Designing a minibinder against a Pseudomonas HicB antitoxin

The target is a HicB family antitoxin from a Pseudomonas type II toxin-antitoxin system.

Target sequence: MNATLYLYPVLIHDDPDGLWLSCPDIPRTYGIGDDMVMALKSLHDGLETAFSFYVEEYVPIPTPSEPCVGQQTVCLSELSSIKVSTWNAFVASGLGRTELARQLGIATQAVDTLFDFLQDSHSPHLERAWAIVEASSSGNIE

Its site spans strands carrying W20, Y30 and I32, a helical stretch carrying T49, F53, E56 and E57, and loops carrying D17, R28 and L118. The binder has 63 residues and lays two helices against this surface.

Starting binder: QEEEEEEEEKRFKKRIQKLKEYYLALYEYFASKGSKTMAIKVITEFQEALEILAIARIRRKKQ

Predicted structure:
């Protein structure tokens, strides 16, 4: 089963003093490296770092703008894309961490691991969390 | 209780360490390229990131 992957538009800064990338949709993100391959890998790390702040502040993560024709993009990993989607649905659901934990049958601190962008781990509860938060937000269309 | 607080402290320290690693790499890169403006900017943003996490942690302890 293929997850929908997020593609964020990228700004390329090719100064005489170095190559670096930024993401207009997600402030305070940077990619660095001597070539585009390395800079894009670095930018992905920067995005995950920035996403962790949205989680800490309990706000939705901005989803990608439509890229201009020919614009460079960075593709989130499948895991990070699922985490972003689940987080945004969770915030929209209005449940709160304690109630999501209760419905999952796990400790509240285990809910925090679902949305930990700074660790490359896939919680076994992530997909069920998504199903719960989507169902809870279904009546909250407005 | 006491074990749950210790686990949260360990996660907080790991998060801080990951932030340090990310921003240190940025700083070293821009400094090595002579990009003083960007090197200062990333230090400032690292300080802001630490403040965000500290405020968030205080809020969680009060609740």
């Amino acid at each position: 089963m293929n997850a929908t992957l997020y593609l964020y538009p990228v700004l390329i800064h090719d100064d005489p003093d170095g190559l670096w990338l930024s993401c207009p949709d997600i402030p305070r993100t940077y990619g660095i490296g001597d070539d585009m391959v390395m800079a894009l890998k670095s930018l992905h790390d920067g995005l995950e770092t920035a996403f962790s702040f949205y989680v800490e502040e309990y706000v939705p993560i901005p989803t990608p703008s439509e890229p201009c024709v020919g614009q460079q993009t960075v593709c989130l990993s499948e895991l990070s894309s699922i985490k972003v989607s689940t987080w945004n649905a969770f915030v929209a659901s209005g449940l709160g961490r304690t109630e999501l934990a209760r419905q999952l049958g796990i400790a509240t601190q285990a809910v925090d691991t679902l949305f930990d962008f700074l660790q490359d781990s896939h919680s076994p509860h992530l997909e069920r969390a998504w199903a719960i938060v989507e169902a809870s937000s279904s009546g909250n269309i407005e | 209780q006491e074990e749950e607080e210790e686990e949260e402290e360990k996660r907080f320290k790991k998060r801080i360490q990951k932030l340090k690693e990310y921003y240190l790499a940025l700083y070293e890169y821009f400094a090595s390229k002579g990009s003083k403006t960007m090197a200062i900017k990333v230090i400032t943003e690292f300080q802001e990131a630490l403040e965000i996490l500290a405020i968030a942690r205080i809020r969680r302890k009060k609740q």

All structures and binding outcomes here come from computation, and none is measured. Every mutation is in the binder, and each variant is compared with the parent sequence, the best design so far.

The first variant combines Y22→W, F30→M and V42→E. Y22 hydrogen-bonds to the backbone of target Y30, F30 rests on target W20 and I32, and V42 grazes target Y30. How does it fare in prediction? Far worse, with no reliable bound arrangement. Crowding at 22, a lost ring at 30 or charge at 42 could each be responsible.

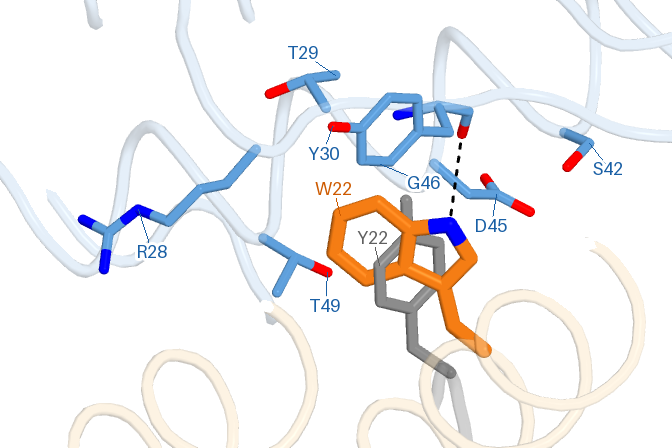
Y22→W near target Y30, G46 and T49, with the old side chain gray, the new one orange and target residues blue. Dashes in these pictures mark polar contacts in a single prediction; the description keeps to bonds found in a majority of the models.

Next come E7→N, Y23→F, S35→G and E45→P. The first three residues only brush the target, while E45 lies against target R28 and Y30, hydrogen-bonding to the latter. What is the predicted effect on complex formation? Little change, and the parent stays. P45 keeps only the R28 contact, but the binder's loop gains backbone hydrogen bonds to target P16 and D17, perhaps compensating.

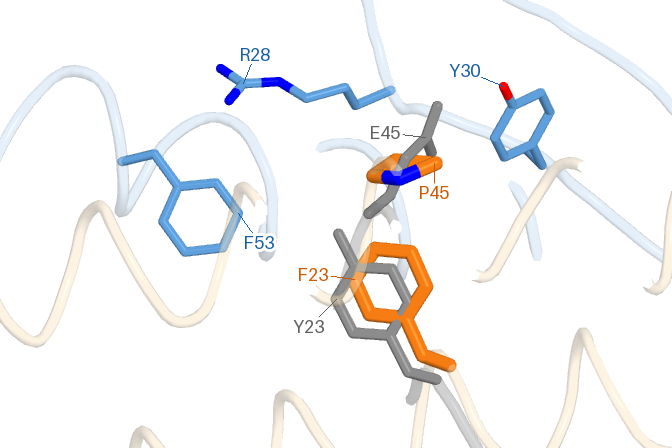
E45→P and Y23→F with target R28, Y30 and F53.

Consider R11→W, R15→M and L26→H. R11 skims target Q109 and D112, R15 forms a salt bridge with target E56, and L26 sits on target Y30 and I32. Would I regret ordering this variant? Probably, as predicted binding worsens. W11 hardly engages, M15 lies on target S52 and L118, and H26 adds a hydrogen bond to the target Y30 backbone. Removing arginines near acidic residues, or putting a polar ring on a greasy patch, may be the cost.

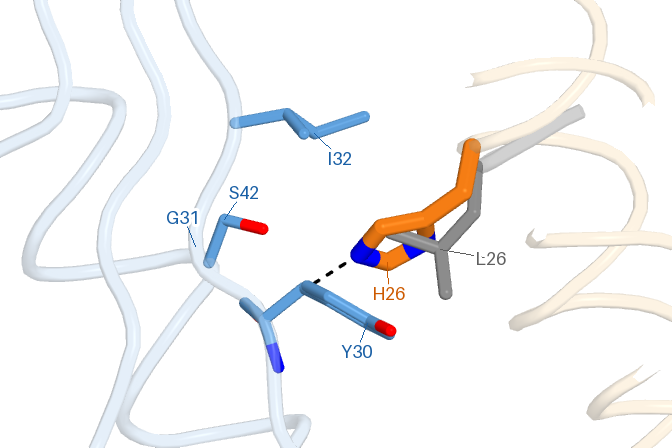
L26→H beside target Y30 and I32.

Take Y23→F, L26→F and A56→P, where L26 covers target Y30 and I32, and Y23 and A56 graze target F53 and E56 respectively. Is there a predicted binding penalty? Yes, a large one. F26 keeps leucine's partners, but binder Y29 loses target G33 and binder F30 loses target I32. The larger ring may displace its neighbours, and proline may distort the second helix.

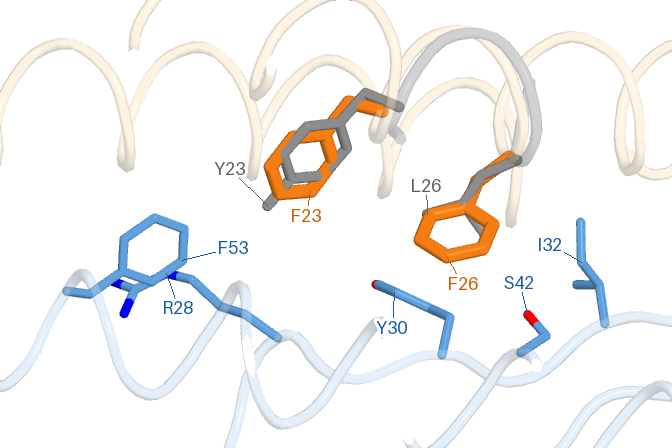
L26→F and Y23→F with target Y30, I32 and F53.

Another variant carries Y22→F, L26→K, K33→Y and L53→W. Y22 and L26 both meet target Y30, K33 pairs with target D34, and L53 leans on target E56. Where does its predicted binding stand? Behind the parent. W53 spreads onto target F53 and L118, but F22 loses the backbone hydrogen bond and Y33 the salt bridge. K26 bonds to target S42, yet brings charge onto a hydrophobic surface, another possible cost.

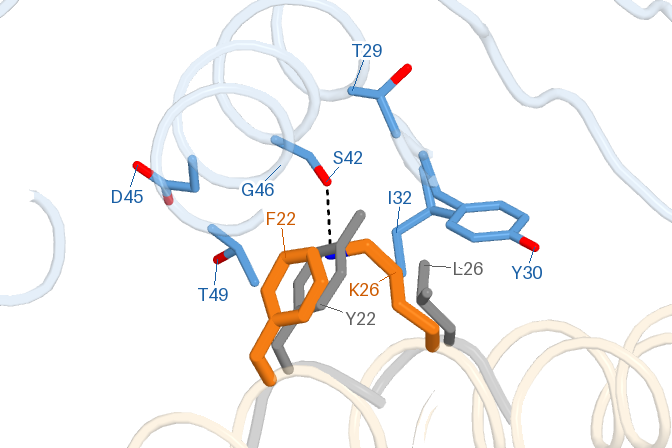
Y22→F and L26→K near target Y30, I32, S42 and T49.

I52→V alone shortens a side chain touching target F53 and E57. Is modelled binding weaker or stronger? Neither. V52 keeps E57 and lets go of F53, suggesting that this position's contact with the ring is dispensable.

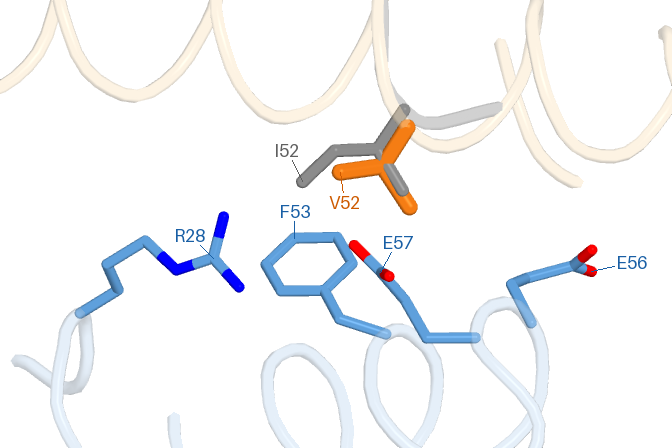
I52→V beside target F53 and E57.

K33→R replaces a lysine that lies along target D17 and G18 and pairs with target D34. How does the variant compare in prediction? About equally. Arginine retains the D17 contact and the salt bridge, so either cation seems to suit this acidic edge.

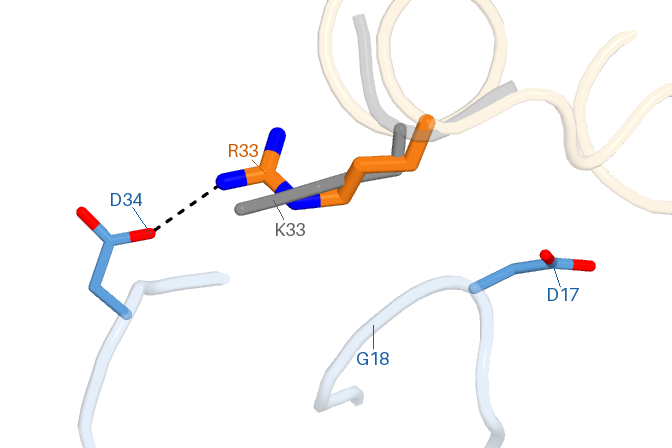
K33→R with target D17, G18 and D34.

Now try L19→F, F30→I and S35→T. L19 touches target F53, F30 touches target W20 and I32, and S35 just reaches target D17. What should happen to complex formation? It is predicted to be strongly disfavoured, and no dependable complex emerges. The earlier variant lacking F30 had the same result, which hints that its ring matters, though neither isolates it.

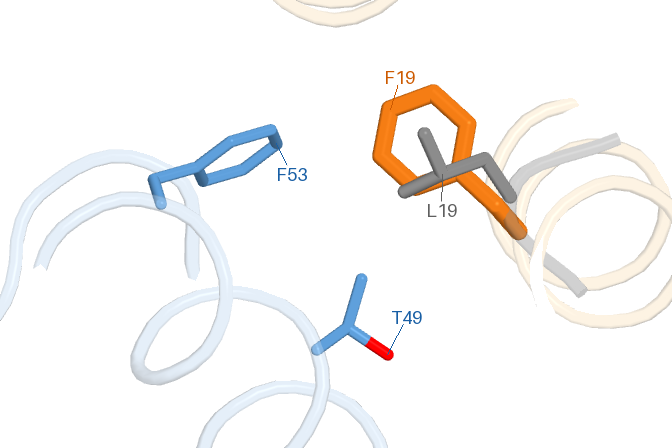
L19→F near target T49 and F53.

I52→L reshapes the side chain against target F53 and E57. Would ordering it be a mistake? Not really, since predicted binding is about unchanged. Leucine keeps both partners, so the branching pattern appears unimportant. The starting design remains the parent.

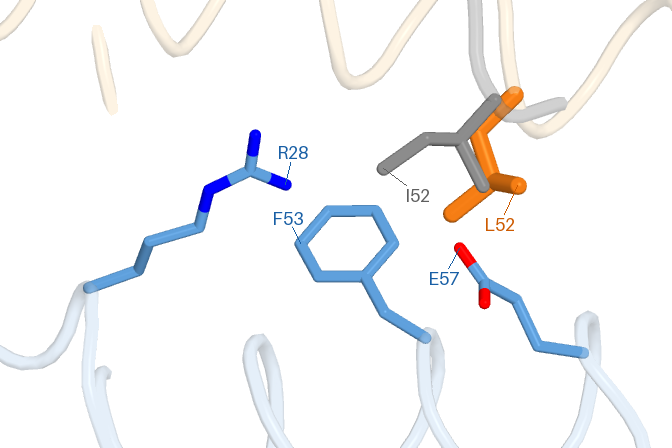
I52→L beside target F53 and E57.

E8→Y replaces a glutamate that only grazes target Q109. Does the prediction show a penalty? No, a bonus, and this becomes the parent sequence. Y8 has no consistent partner here, while binder R11 gains a salt bridge to target D116 and binder R60 loses one to target D112. The contacts do not clearly explain the gain, though shedding negative charge near an acidic surface may help.

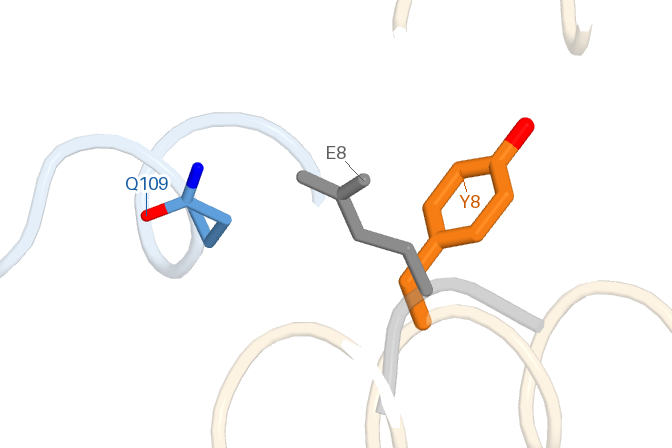
E8→Y near target Q109.

On this parent come R15→K, Y22→H, L26→M and I52→V. R15 meets target E56 and L118, Y22 and L26 meet target Y30, and I52 meets target F53. Where does the model place the variant? Behind the parent. K15 keeps the salt bridge but leaves L118, H22 bonds to target T29 instead, M26 packs like leucine, and V52 shifts to target E57. Binder E45 and E48 also lose target R28, so several small losses may add up.

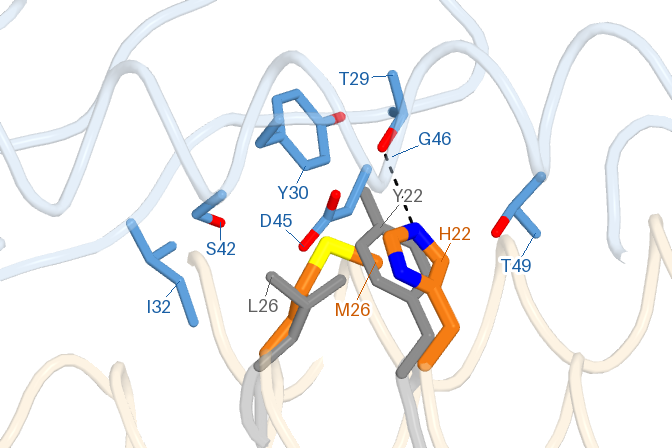
Y22→H and L26→M with target T29, Y30, I32 and T49.

Consider Y23→L, E45→Q, I52→Y and A56→S. E45 holds target R28 and Y30, I52 touches target F53, and the other residues make only glancing contact. Is predicted binding weaker or stronger? Much weaker. Yet Q45 keeps its hydrogen bond to target Y30, Y52 reaches target F53 and E57, and S56 bonds to target E56. These contacts leave the drop unexplained, though bulk at 52 is a suspect.

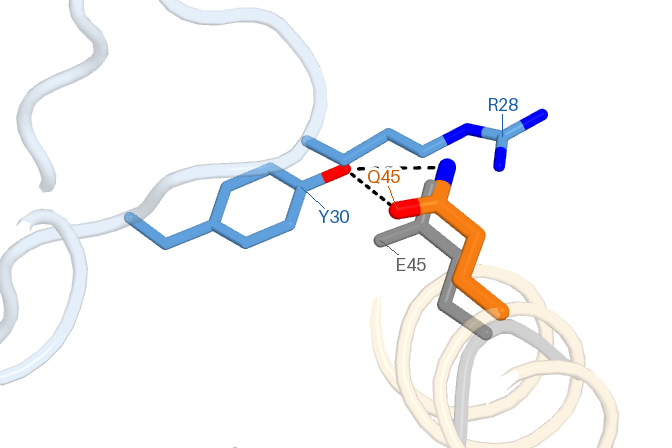
E45→Q beside target R28 and Y30.

Next are K14→R, A49→L and R60→K. In the parent, K14 and R60 have no lasting partners, and A49 touches target F53. How does this variant fare computationally? Better, and all three mutations are carried forward. R14 hydrogen-bonds to the target L118 backbone, and L49 offers F53 a larger hydrophobic surface. Either could help, whereas K60 sits near the like charge of target R97.

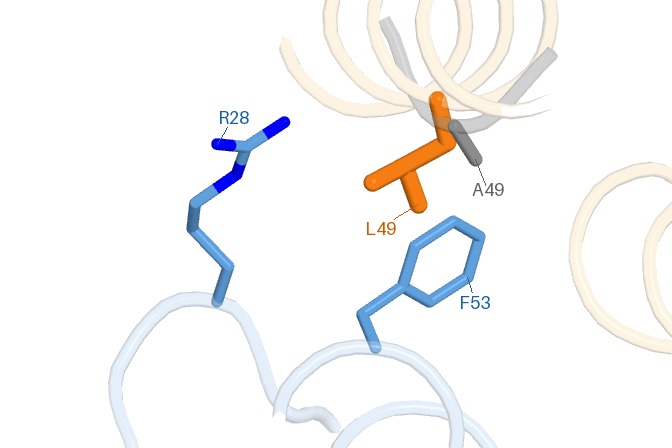
A49→L with target R28 and F53.

Take R14→N, A25→Y, E45→D and E48→Q. R14 bonds to the target L118 backbone, A25 brushes target I32, and E45 and E48 engage target R28. What is predicted for complex formation? It is disfavoured. Y25 gains packing on I32 and D45 stays on R28, but N14 loses the backbone bond and Q48 turns a salt bridge into a neutral hydrogen bond. Those losses plausibly outweigh the added packing.

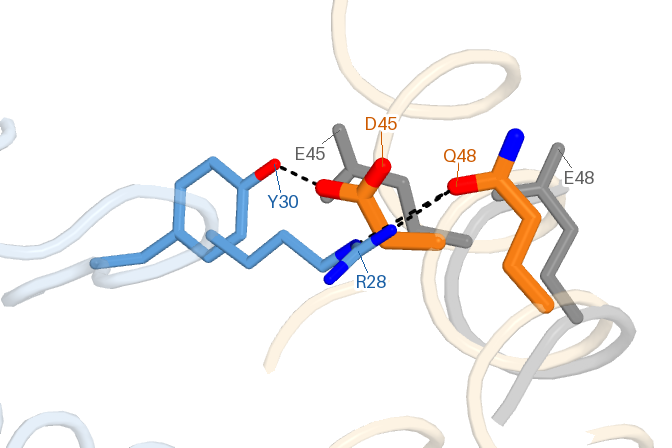
E45→D and E48→Q near target R28 and Y30.

Another variant has R15→L, Y22→H, A25→K and S35→N. R15 engages target S52, E56 and L118, Y22 bonds to the target Y30 backbone, A25 skims target I32, and S35 bonds to target D17. Would I regret ordering it? Not especially, as predicted binding holds steady and the parent stays. The old polar bonds go, but L15 rests on target S52 and L118, and binder Y8 now bonds to target E56. The salt bridge at 15 seems replaceable.

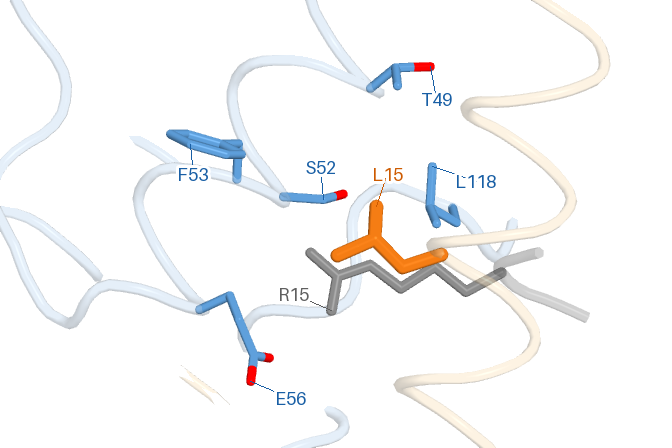
R15→L with target S52, F53, E56 and L118.

I52→W alone enlarges a side chain touching target F53. Is a binding penalty expected? Yes, predicted binding falls, although tryptophan touches target F53, E56 and E57 and hydrogen-bonds to E57. Since valine and leucine are tolerated, the large ring probably fits poorly or screens the target's acids from water.

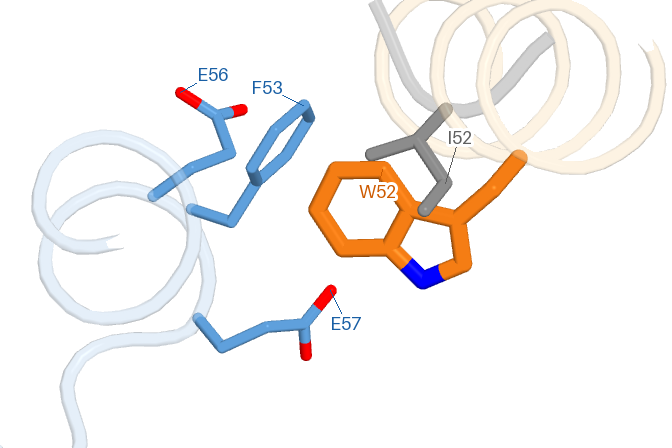
I52→W beside target F53, E56 and E57.

Now try R15→I, A25→M, V42→L and E45→Q. R15 pairs with target E56, A25 grazes target I32, and V42 and E45 touch target Y30. Where does predicted binding stand? Level with the parent, which is retained. I15 nestles among target S52, F53, E56 and L118, M25 packs on I32, and L42 and Q45 keep Y30. Packing may offset the lost salt bridge, and position 45 apparently can do without its charge.

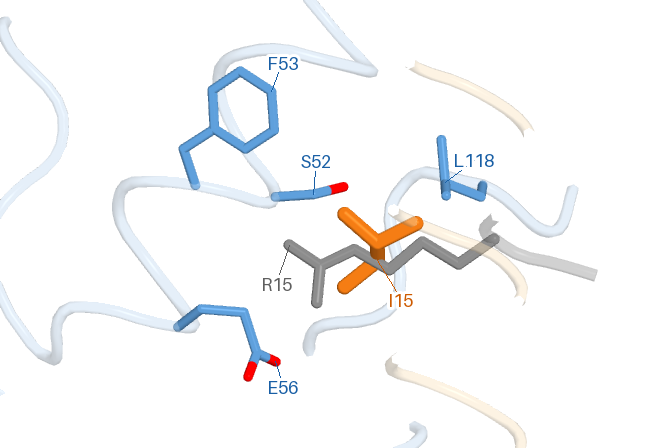
R15→I with target S52, F53, E56 and L118.

Consider R15→L, Y22→Q, Y29→F and L53→A. R15 pairs with target E56, Y22 and Y29 bond to the backbones of target Y30 and L19 respectively, and L53 touches target F53. Is modelled binding weaker or stronger? Stronger, and the variant becomes the parent sequence. L15 covers target S52, F53 and L118, while Q22 hydrogen-bonds to target T49 and the target D45 backbone. F29 settles on target G18, W20 and I32, and A53 still reaches F53. New hydrogen bonds and rearranged packing may cooperate, but no mutation is isolated.

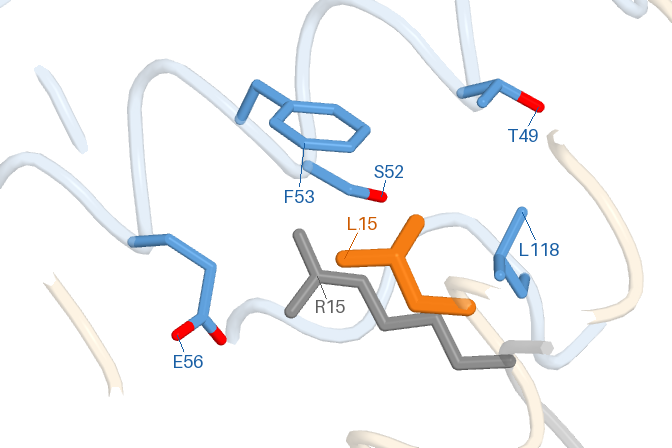
R15→L among target T49, S52, F53, E56 and L118.

That variant is the best overall, predicted to bind far better than the start through a confidently modelled interface. It carries E8→Y, K14→R, R15→L, Y22→Q, Y29→F, A49→L, L53→A and R60→K.

Final binder: QEEEEEEYEKRFKRLIQKLKEQYLALYEFFASKGSKTMAIKVITEFQELLEIAAIARIRKKKQ

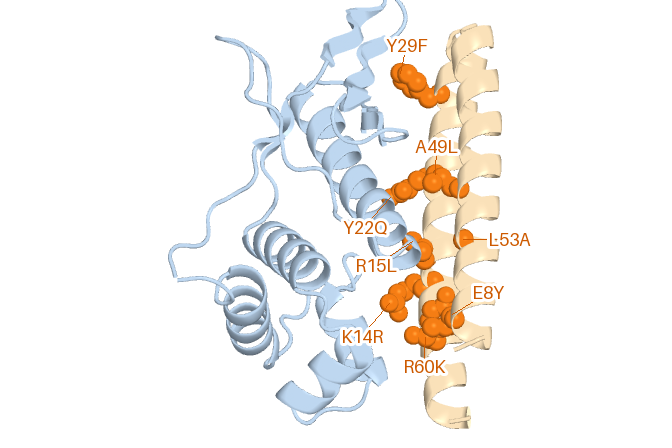
The final complex, with the target pale blue, the binder pale orange and side chains that differ from the start as orange spheres.

The predictions favor a binder that covers two hydrophobic patches. Binder L26, F29, F30 and M38 cover target W20, Y30 and I32, while aliphatic residues at binder positions 15, 19, 49, 52 and 53 surround target F53. Between them, binder Q22 supplies hydrogen bonds to target D45 and T49. At the rim, the favored design sets binder R11 and R14 against target D112 and D116, binder E48 against target R28, a cation at 33 by target D17, and binder Y8 by target E56.

The predictions argue against a large aromatic at binder position 52. They also caution against replacing binder L26 or F30, although those changes always come with others. Extra contacts alone do not ensure better predicted binding, so each side chain should suit the size and polarity of the surface it meets.